Phe105 is the residue to notice first on this face of the target: a bulky aromatic side chain on a loop, next to the acidic Asp103. Nearby, a second loop runs from Val57 through His58, Pro59, Met60 and Gly61 to Leu63. Arg74 and Lys46 add positive charge. The target is the tRNA methyltransferase TrmO, and the binder is a 75-residue minibinder that lays its helices and one connecting loop across these surfaces. Every structure here is computed, and so is every verdict on whether a mutation helps, hurts or does nothing; none of it was measured.

Target sequence: MKIYSIGIMRSCNQNFQKIEIFEDFSKGLKGIEDSQHLWILYWLHKISRDQRKVLQVHPMGNLTQPKRGVFTTRSPARPNPIGLTKVKLVKKEGNILIVQGLDAFEGSPVLDIKSF

Starting binder: GREEEVRKEFEKKLKEKYEEYLREHSNPTEESAGYTLELFLIPYLKKVSEEDQEIVEKAYQKERDEFIAEVKALQ

Co-folded model of the target and the binder:
Amino acid sequence: MKIYSIGIMRSCNQNFQKIEIFEDFSKGLKGIEDSQHLWILYWLHKISRDQRKVLQVHPMGNLTQPKRGVFTTRSPARPNPIGLTKVKLVKKEGNILIVQGLDAFEGSPVLDIKSF
Amino acid sequence: GREEEVRKEFEKKLKEKYEEYLREHSNPTEESAGYTLELFLIPYLKKVSEEDQEIVEKAYQKERDEFIAEVKALQ
Repeated sequence: MKIYSIGIMRSCNQNFQKIEIFEDFSKGLKGIEDSQHLWILYWLHKISRDQRKVLQVHPMGNLTQPKRGVFTTRSPARPNPIGLTKVKLVKKEGNILIVQGLDAFEGSPVLDIKSF
Repeated sequence: GREEEVRKEFEKKLKEKYEEYLREHSNPTEESAGYTLELFLIPYLKKVSEEDQEIVEKAYQKERDEFIAEVKALQ
């Protein structure tokens, strides 16, 4: 099984983030302006191979709480570190989406977008 | 002593990770900060001796609680 990035995060600041969609996928943006919000799936590319083997964590990293399975948490330590965030679509400029609410680093691969 | 050295070394590195987290996250939350700190702790504990693991875990929990209080004040 293979998965491809369809775009990349280009800048992050407190108010607005930019998502560049690669040319090969740009036709997939047709009609996206009709959506007020989008689900962004992105890759947490800084998670190491060893961290991807983690299957149990303490809730919010609090060692006073018993471990629970990663699929019951939003821990980035997991087999496939996919970020999932609901964002507000501010506007589209060609292949660039301007959004609010995305807390991801510049250079994060975008995997998919789904309308809300 | 050795225990204080172990604790201070870990506290320094954990604080560096927390400061990196704050620089990299425009909307810090208790949830993302807590998991980021644990993400650092897990491999660190594999590198220290069994004797030092409790020292590191106690230091981690104390520092984590202080950092999370800061994050909650920012929210």

The starting binder is the first template. Each step tests mutations on the template of the moment.

### Step 1: Leu39→Phe

Leu39 sits on the binder's second helix. Its backbone hydrogen-bonds to target Gln51, and its side chain rests against Gln51, Pro76 and Ala77. Re: Leu39→Phe on this binder, the prediction is looser binding to the target, so the template stays. Phe39 reaches Ile47 but gives up Pro76 and the hydrogen bond. The larger aromatic ring probably fits this spot less well than leucine.

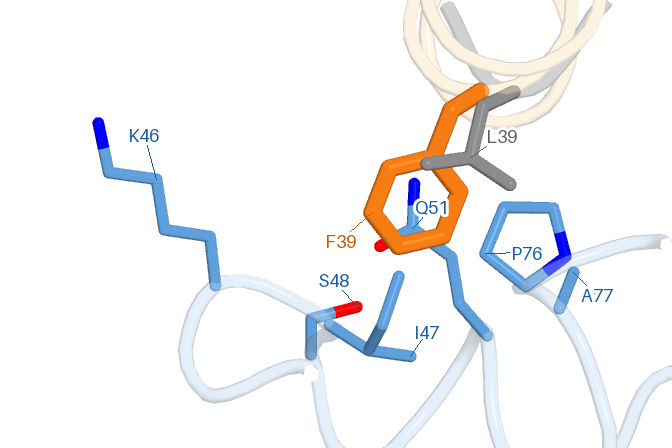
Leu39→Phe in close-up, with the old side chain gray, the new one orange and target residues including Gln51, Pro76 and Ala77 blue. The close-ups each come from a single predicted structure, whose polar contacts are dashed; the text follows the consensus of the predictions, so the two can differ.

### Step 2: Glu38→Gln

Glu38, also on helix 2, lies against target Val57, His58 and Gly61. Its side chain hydrogen-bonds to both the backbone and the side chain of His58. The model says Glu38→Gln strengthens the interface, and the mutant becomes the new template. Gln38 keeps the packing and the bond to the His58 backbone but loses the one to the His58 side chain. The contact list alone would not predict a gain; perhaps a neutral side chain is simply less costly to bury here than a charged one.

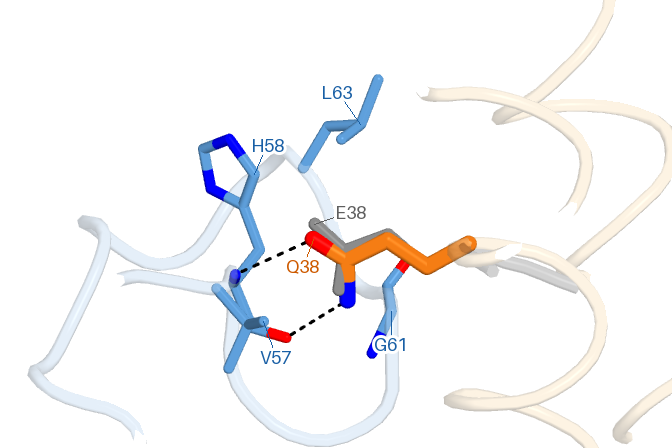
Glu38→Gln beside target residues Val57, His58, Gly61 and Leu63.

### Step 3: Glu24→Val

Glu24, near the end of helix 1, forms a salt bridge with target Lys46 and touches Phe105. Against the template, Glu24→Val is predicted to leave the binder essentially unchanged, and the template stays. Val24 loses the salt bridge but contacts Asp103 and still meets Phe105. That greasy contact may offset the lost charge pairing.

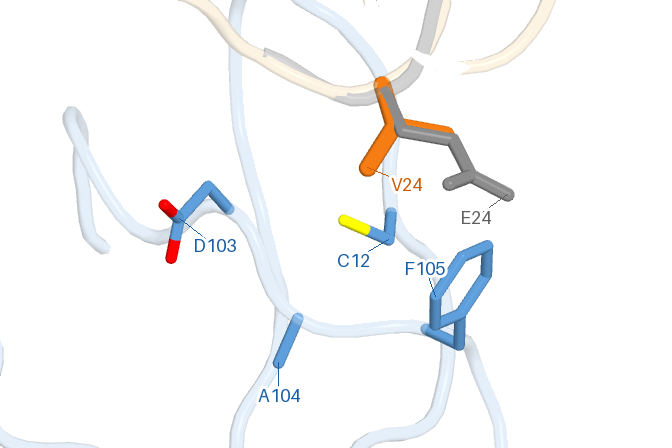
Glu24→Val near target residues Asp103, Ala104 and Phe105, with the old binder laid onto the new pose.

### Step 4: Gln61→Arg

Gln61 on helix 3 uses its side chain to hydrogen-bond with target Asn62 and with the backbone of Leu63, and it also packs against Thr64. If the binder takes on Gln61→Arg, its engagement with the target will likely be impaired, so the template stays. Arg61 keeps only a contact with Leu63. The longer, charged side chain apparently does not replace glutamine's hydrogen bonds.

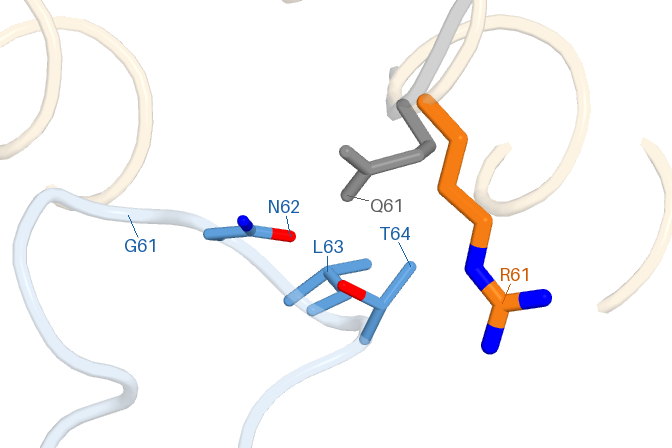
Gln61→Arg with target residues Gly61, Asn62, Leu63 and Thr64.

### Step 5: Leu39→Met, Leu41→Tyr, Arg64→Met

Three mutations arrive together. Leu39 has its Gln51 hydrogen bond and its packing on Gln51, Pro76 and Ala77; Leu41 rests on target Leu63; Arg64 hydrogen-bonds to the backbones of Met60 and Gly61 and lies against Gly61 and Asn62. Predicted affinity after this trio stands below that of the template, which stays. Met39 adds Ile47 but loses the hydrogen bond, Tyr41 still meets Leu63, and Met64 has only a faint contact with Gly61. The overall loss of polar contacts is a plausible cause, though no single mutation can be blamed.

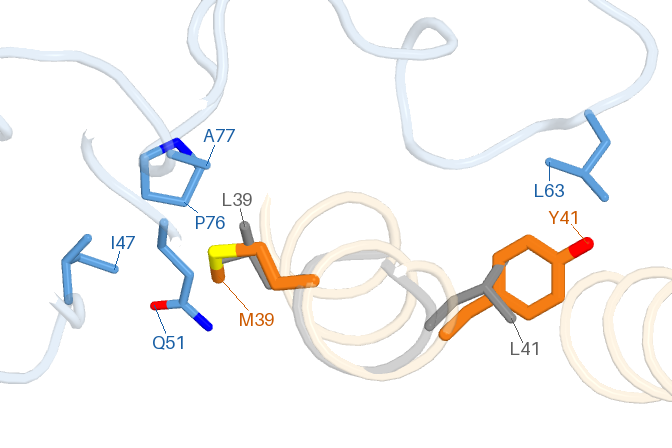
Leu39→Met and Leu41→Tyr near target residues Ile47, Gln51, Leu63, Pro76 and Ala77.

### Step 6: His25→Ser, Gln38→Glu

His25, in the loop between helices 1 and 2, hydrogen-bonds to target Asp103 and packs against Asp103 and Phe105. Gln38 holds the His58 backbone and lies on Val57, His58 and Gly61. In the computational screen, the pair was predicted to weaken binding, and the template stays. Ser25 only grazes Phe105, while Glu38 recovers its extra bond to the His58 side chain. Small serine offers little to an aromatic neighbor, and the return to glutamate reverses a change that was favored on its own; their shares cannot be separated.

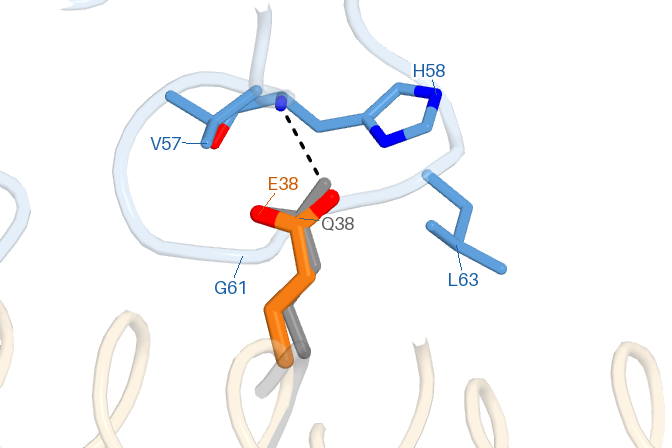
Gln38→Glu with target residues Val57, His58, Gly61 and Leu63.

### Step 7: Glu31→Met, Gln38→Met, Glu57→His

Glu31 on helix 2 touches target Met60 and Arg74, Gln38 makes the His58 contacts just described, and Glu57 on helix 3 rests on Leu63. Re: this trio, the predicted result is much looser binding, and the template stays. Met31 keeps Arg74 but not Met60, Met38 loses His58 altogether, and His57 still meets Leu63. In the binder's loop, contacts to Asp103 disappear too. Methionine's side chain cannot replace glutamine's hydrogen bond, which may be part of the problem, but the three mutations are not isolated.

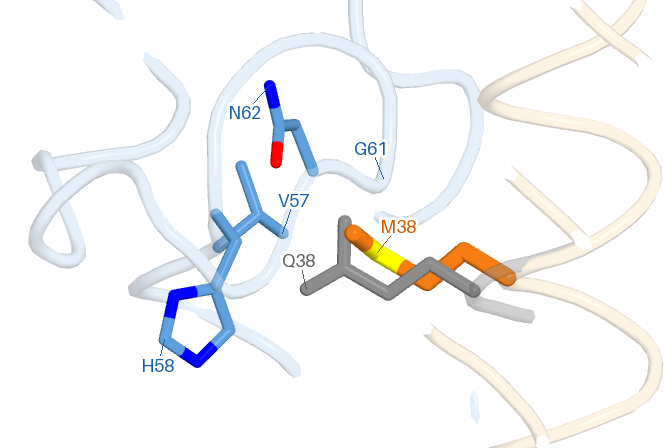
Gln38→Met near target residues Val57, His58, Gly61 and Asn62.

### Step 8: His25→Glu, Leu39→Phe

His25 again starts with its hydrogen bond to Asp103 and its packing on Asp103 and Phe105, and Leu39 with its contacts to Gln51, Pro76 and Ala77. The model says this pair weakens the interface, so the template stays. Glu25 makes only slight contact with Asp103, Ala104 and Phe105, and Phe39 shifts to Val54, Val57 and Ala77. A negative side chain beside the negative Asp103 is a likely handicap, and Phe39 already looked unfavorable alone.

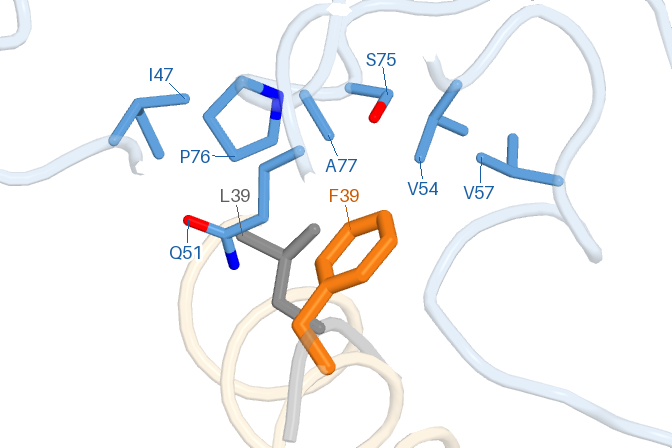
Leu39→Phe with target residues including Gln51, Val54, Val57 and Ala77.

### Step 9: His25→Met, Ser26→Met, Asn27→Gln

This step rewrites the loop. His25 contacts Asp103 and Phe105, while Ser26 and Asn27 each make a backbone hydrogen bond to Asp103, with Asn27 also packing there. Against the template, the trio is predicted to leave a better binder, and it becomes the new template. Met25 spans Asp103, Ala104 and Phe105. Met26 settles among Met9, Arg10, Ser11, Gln17, Leu102, Ala104, Phe105 and Glu106, and its backbone bonds with that of Ala104. Gln27 hydrogen-bonds to the Gly101 backbone. Long, greasy side chains probably suit this surface better, although the three are only tested together.

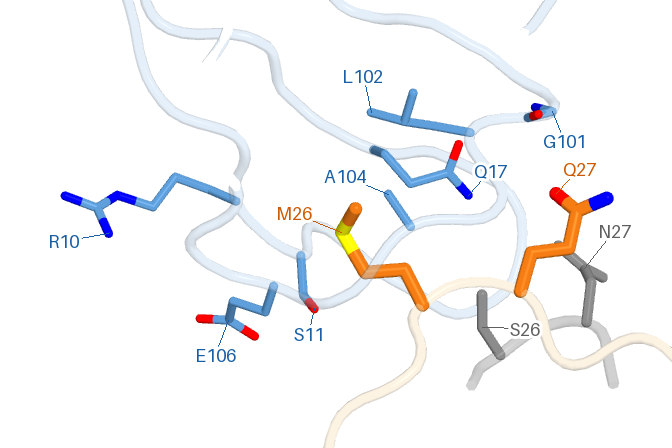
Ser26→Met and Asn27→Gln among target residues including Arg10, Gln17, Gly101, Leu102 and Ala104.

### Step 10: Glu20→Arg, Glu31→Leu, Arg64→Leu

Glu20 on helix 1 has no steady contact. Glu31 packs on Met60 and Arg74 and now forms a salt bridge with Arg74, and Arg64 holds the Met60 and Gly61 backbones. If the binder takes on all three, its engagement with the target will likely be preserved, and the template stays. Arg20 lies near the like-charged Lys46, Leu31 keeps Arg74, and Leu64 barely meets Met60, Gly61 and Asn62. The lost polar contacts would suggest a penalty, so the contacts do not explain this tie.

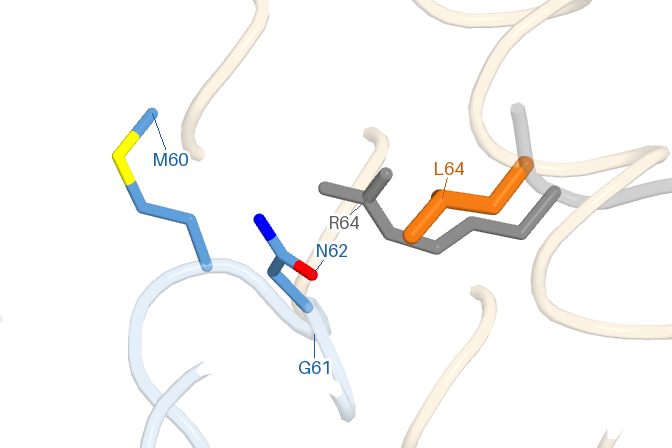
Arg64→Leu beside target residues Met60, Gly61 and Asn62.

### Step 11: Glu24→Asp

Glu24 pairs with Lys46, packs on Phe105 and, since the loop changed, shares a backbone hydrogen bond with Glu106. Predicted affinity after Glu24→Asp stands level with that of the template, which stays. Asp24 retains all three interactions, as might be expected when the negative charge is kept.

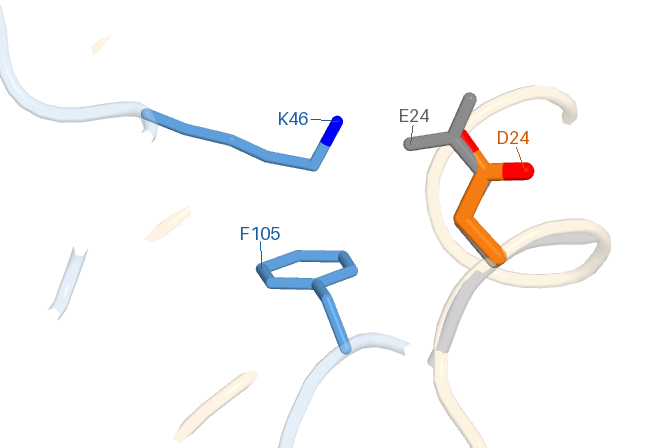
Glu24→Asp with target residues Lys46 and Phe105.

### Step 12: Leu39→Phe

The step 1 mutation returns, now alongside the new loop. Leu39 still has its backbone bond to Gln51 and its packing on Gln51, Pro76 and Ala77. In the computational screen, the mutation was predicted to weaken binding, and the template stays. Phe39 touches Gln51, Val54, Val57 and Ala77 but loses Pro76 and the hydrogen bond. As before, the bulkier ring seems a poorer fit.

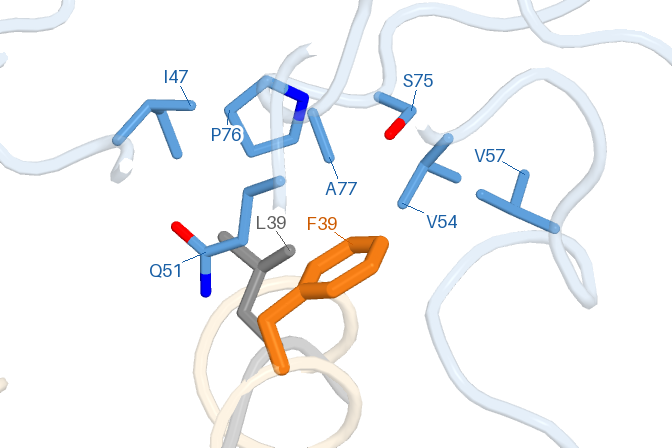
Leu39→Phe near target residues including Ile47, Gln51, Val54, Val57 and Pro76.

### Step 13: Met26→Phe, Tyr60→Phe, Gln61→Lys

Met26 occupies its broad site around Ala104, Tyr60 on helix 3 hydrogen-bonds to the Gly61 backbone and packs on Gly61 and Leu63, and Gln61 bonds to Asn62 and the Leu63 backbone. Re: these three together, the prediction is far looser binding, and the template stays. Phe26 keeps every contact of Met26, but Phe60 and Lys61 retain only Leu63. The lost hydrogen bonds on helix 3 are the likelier cause, though the trio cannot be untangled.

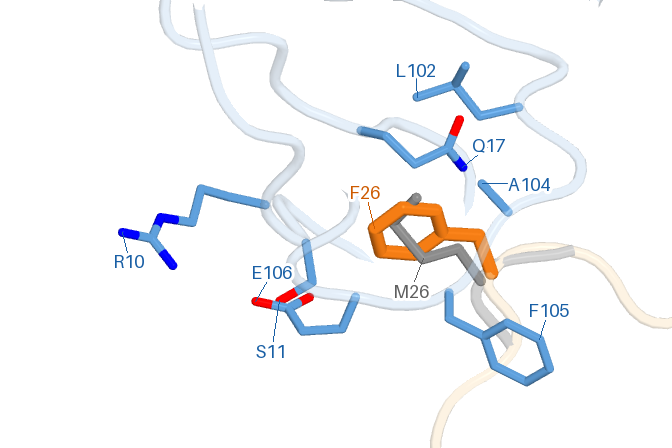
Met26→Phe among target residues including Arg10, Gln17, Leu102, Ala104 and Phe105.

### Step 14: Glu31→Arg, Pro43→Asp

Glu31 packs on Met60 and Arg74 and pairs with Arg74's charge; Pro43, further along helix 2, has no steady contact. The model says the pair strengthens the interface, and it becomes the new template. Arg31 still lies against Arg74 despite the like charge, and forms a salt bridge with Asp103. Asp43 hydrogen-bonds to Gln51. These new polar partners may account for the gain, with the credit unassigned between them.

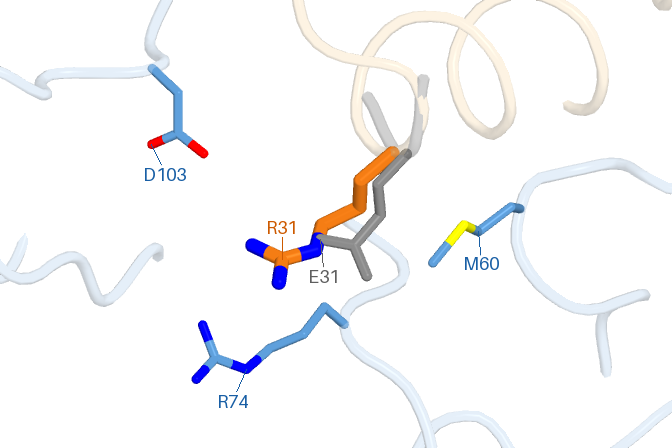
Glu31→Arg with target residues Met60, Arg74 and Asp103.

### Step 15: Glu57→Lys

Glu57 packs on target Leu63 and nothing else. Against the template, Glu57→Lys is predicted to leave the binder about the same, and the template stays. Lys57 makes the same contact, so the charge at this position seems to matter little.

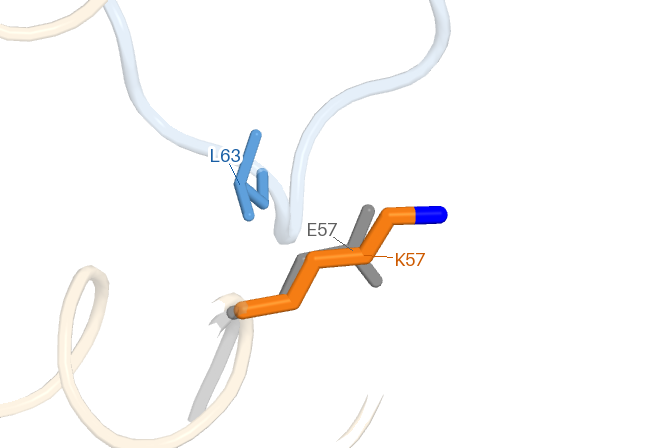
Glu57→Lys beside target residue Leu63.

### Step 16: Val6→Ile, Glu24→Asp, Glu63→Lys

Val6 on helix 1 and Glu63 on helix 3 have no steady contact with the target, while Glu24 has its Lys46, Phe105 and Glu106 interactions. If the binder takes on this trio, its engagement with the target will likely be preserved, and the template stays. Ile6 and Lys63 remain without steady contacts, and Asp24 again keeps those of Glu24, which fits the neutral result.

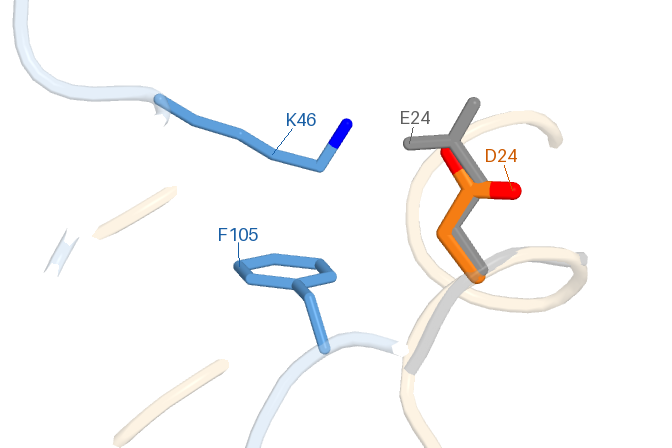
Glu24→Asp with target residues Lys46 and Phe105.

### Step 17: Tyr35→Lys

Tyr35, on helix 2, packs on target Val57, Pro59, Met60, Arg74, Ser75 and Pro76, and its side chain hydrogen-bonds to the Met60 backbone. Predicted affinity after Tyr35→Lys stands far below that of the template, which stays. Lys35 keeps only Pro76. A flexible, charged chain likely cannot stand in for a broad aromatic ring here.

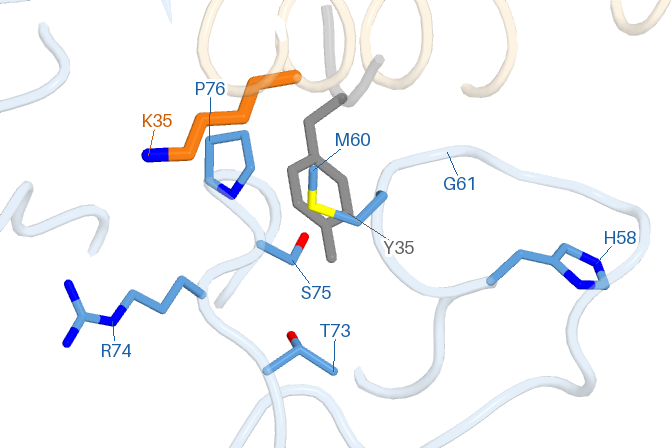
Tyr35→Lys near target residues including Met60, Arg74, Ser75 and Pro76.

### The final design

The best design is the template set at step 14, carrying His25→Met, Ser26→Met, Asn27→Gln, Glu31→Arg, Glu38→Gln and Pro43→Asp. It is predicted to bind far better than the starting binder.

Final binder: GREEEVRKEFEKKLKEKYEEYLREMMQPTERSAGYTLQLFLIDYLKKVSEEDQEIVEKAYQKERDEFIAEVKALQ

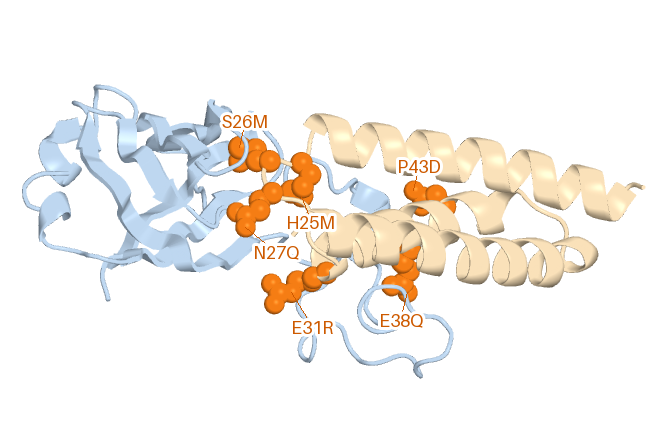
The whole final complex, with the target pale blue, the binder pale orange and the side chains that differ from the start shown as orange spheres.

### What this target wants from a binder

The predictions favor an aromatic residue at binder position 35, where tyrosine covers the Met60 to Pro76 region and lysine does badly. Position 38 wants a neutral side chain that can hydrogen-bond to the His58 backbone: glutamine is favored over glutamate, and methionine appears only in a failing combination. Position 39 prefers leucine; phenylalanine scores worse each time, including twice alone, and methionine falls short in a combination.

Around Phe105, the favored loop is Met25, Met26 and Gln27, judged as a set. Serine or glutamate at position 25 appears only in weaker combinations. At position 61, glutamine's hydrogen bonds look worth keeping: arginine is worse alone, and lysine belongs to a trio that fares far worse. Arg31 and Asp43 are favored together, with Asp103 and Gln51 as their partners.

Other positions are more forgiving. Position 24 tolerates valine or aspartate, and position 57 tolerates lysine. Position 64 is unsettled, since losing arginine accompanies one tie and one loss. The main things to avoid are a charged chain in place of Tyr35, an aromatic ring at position 39, and swaps that give up the hydrogen bonds of Gln38 or Gln61.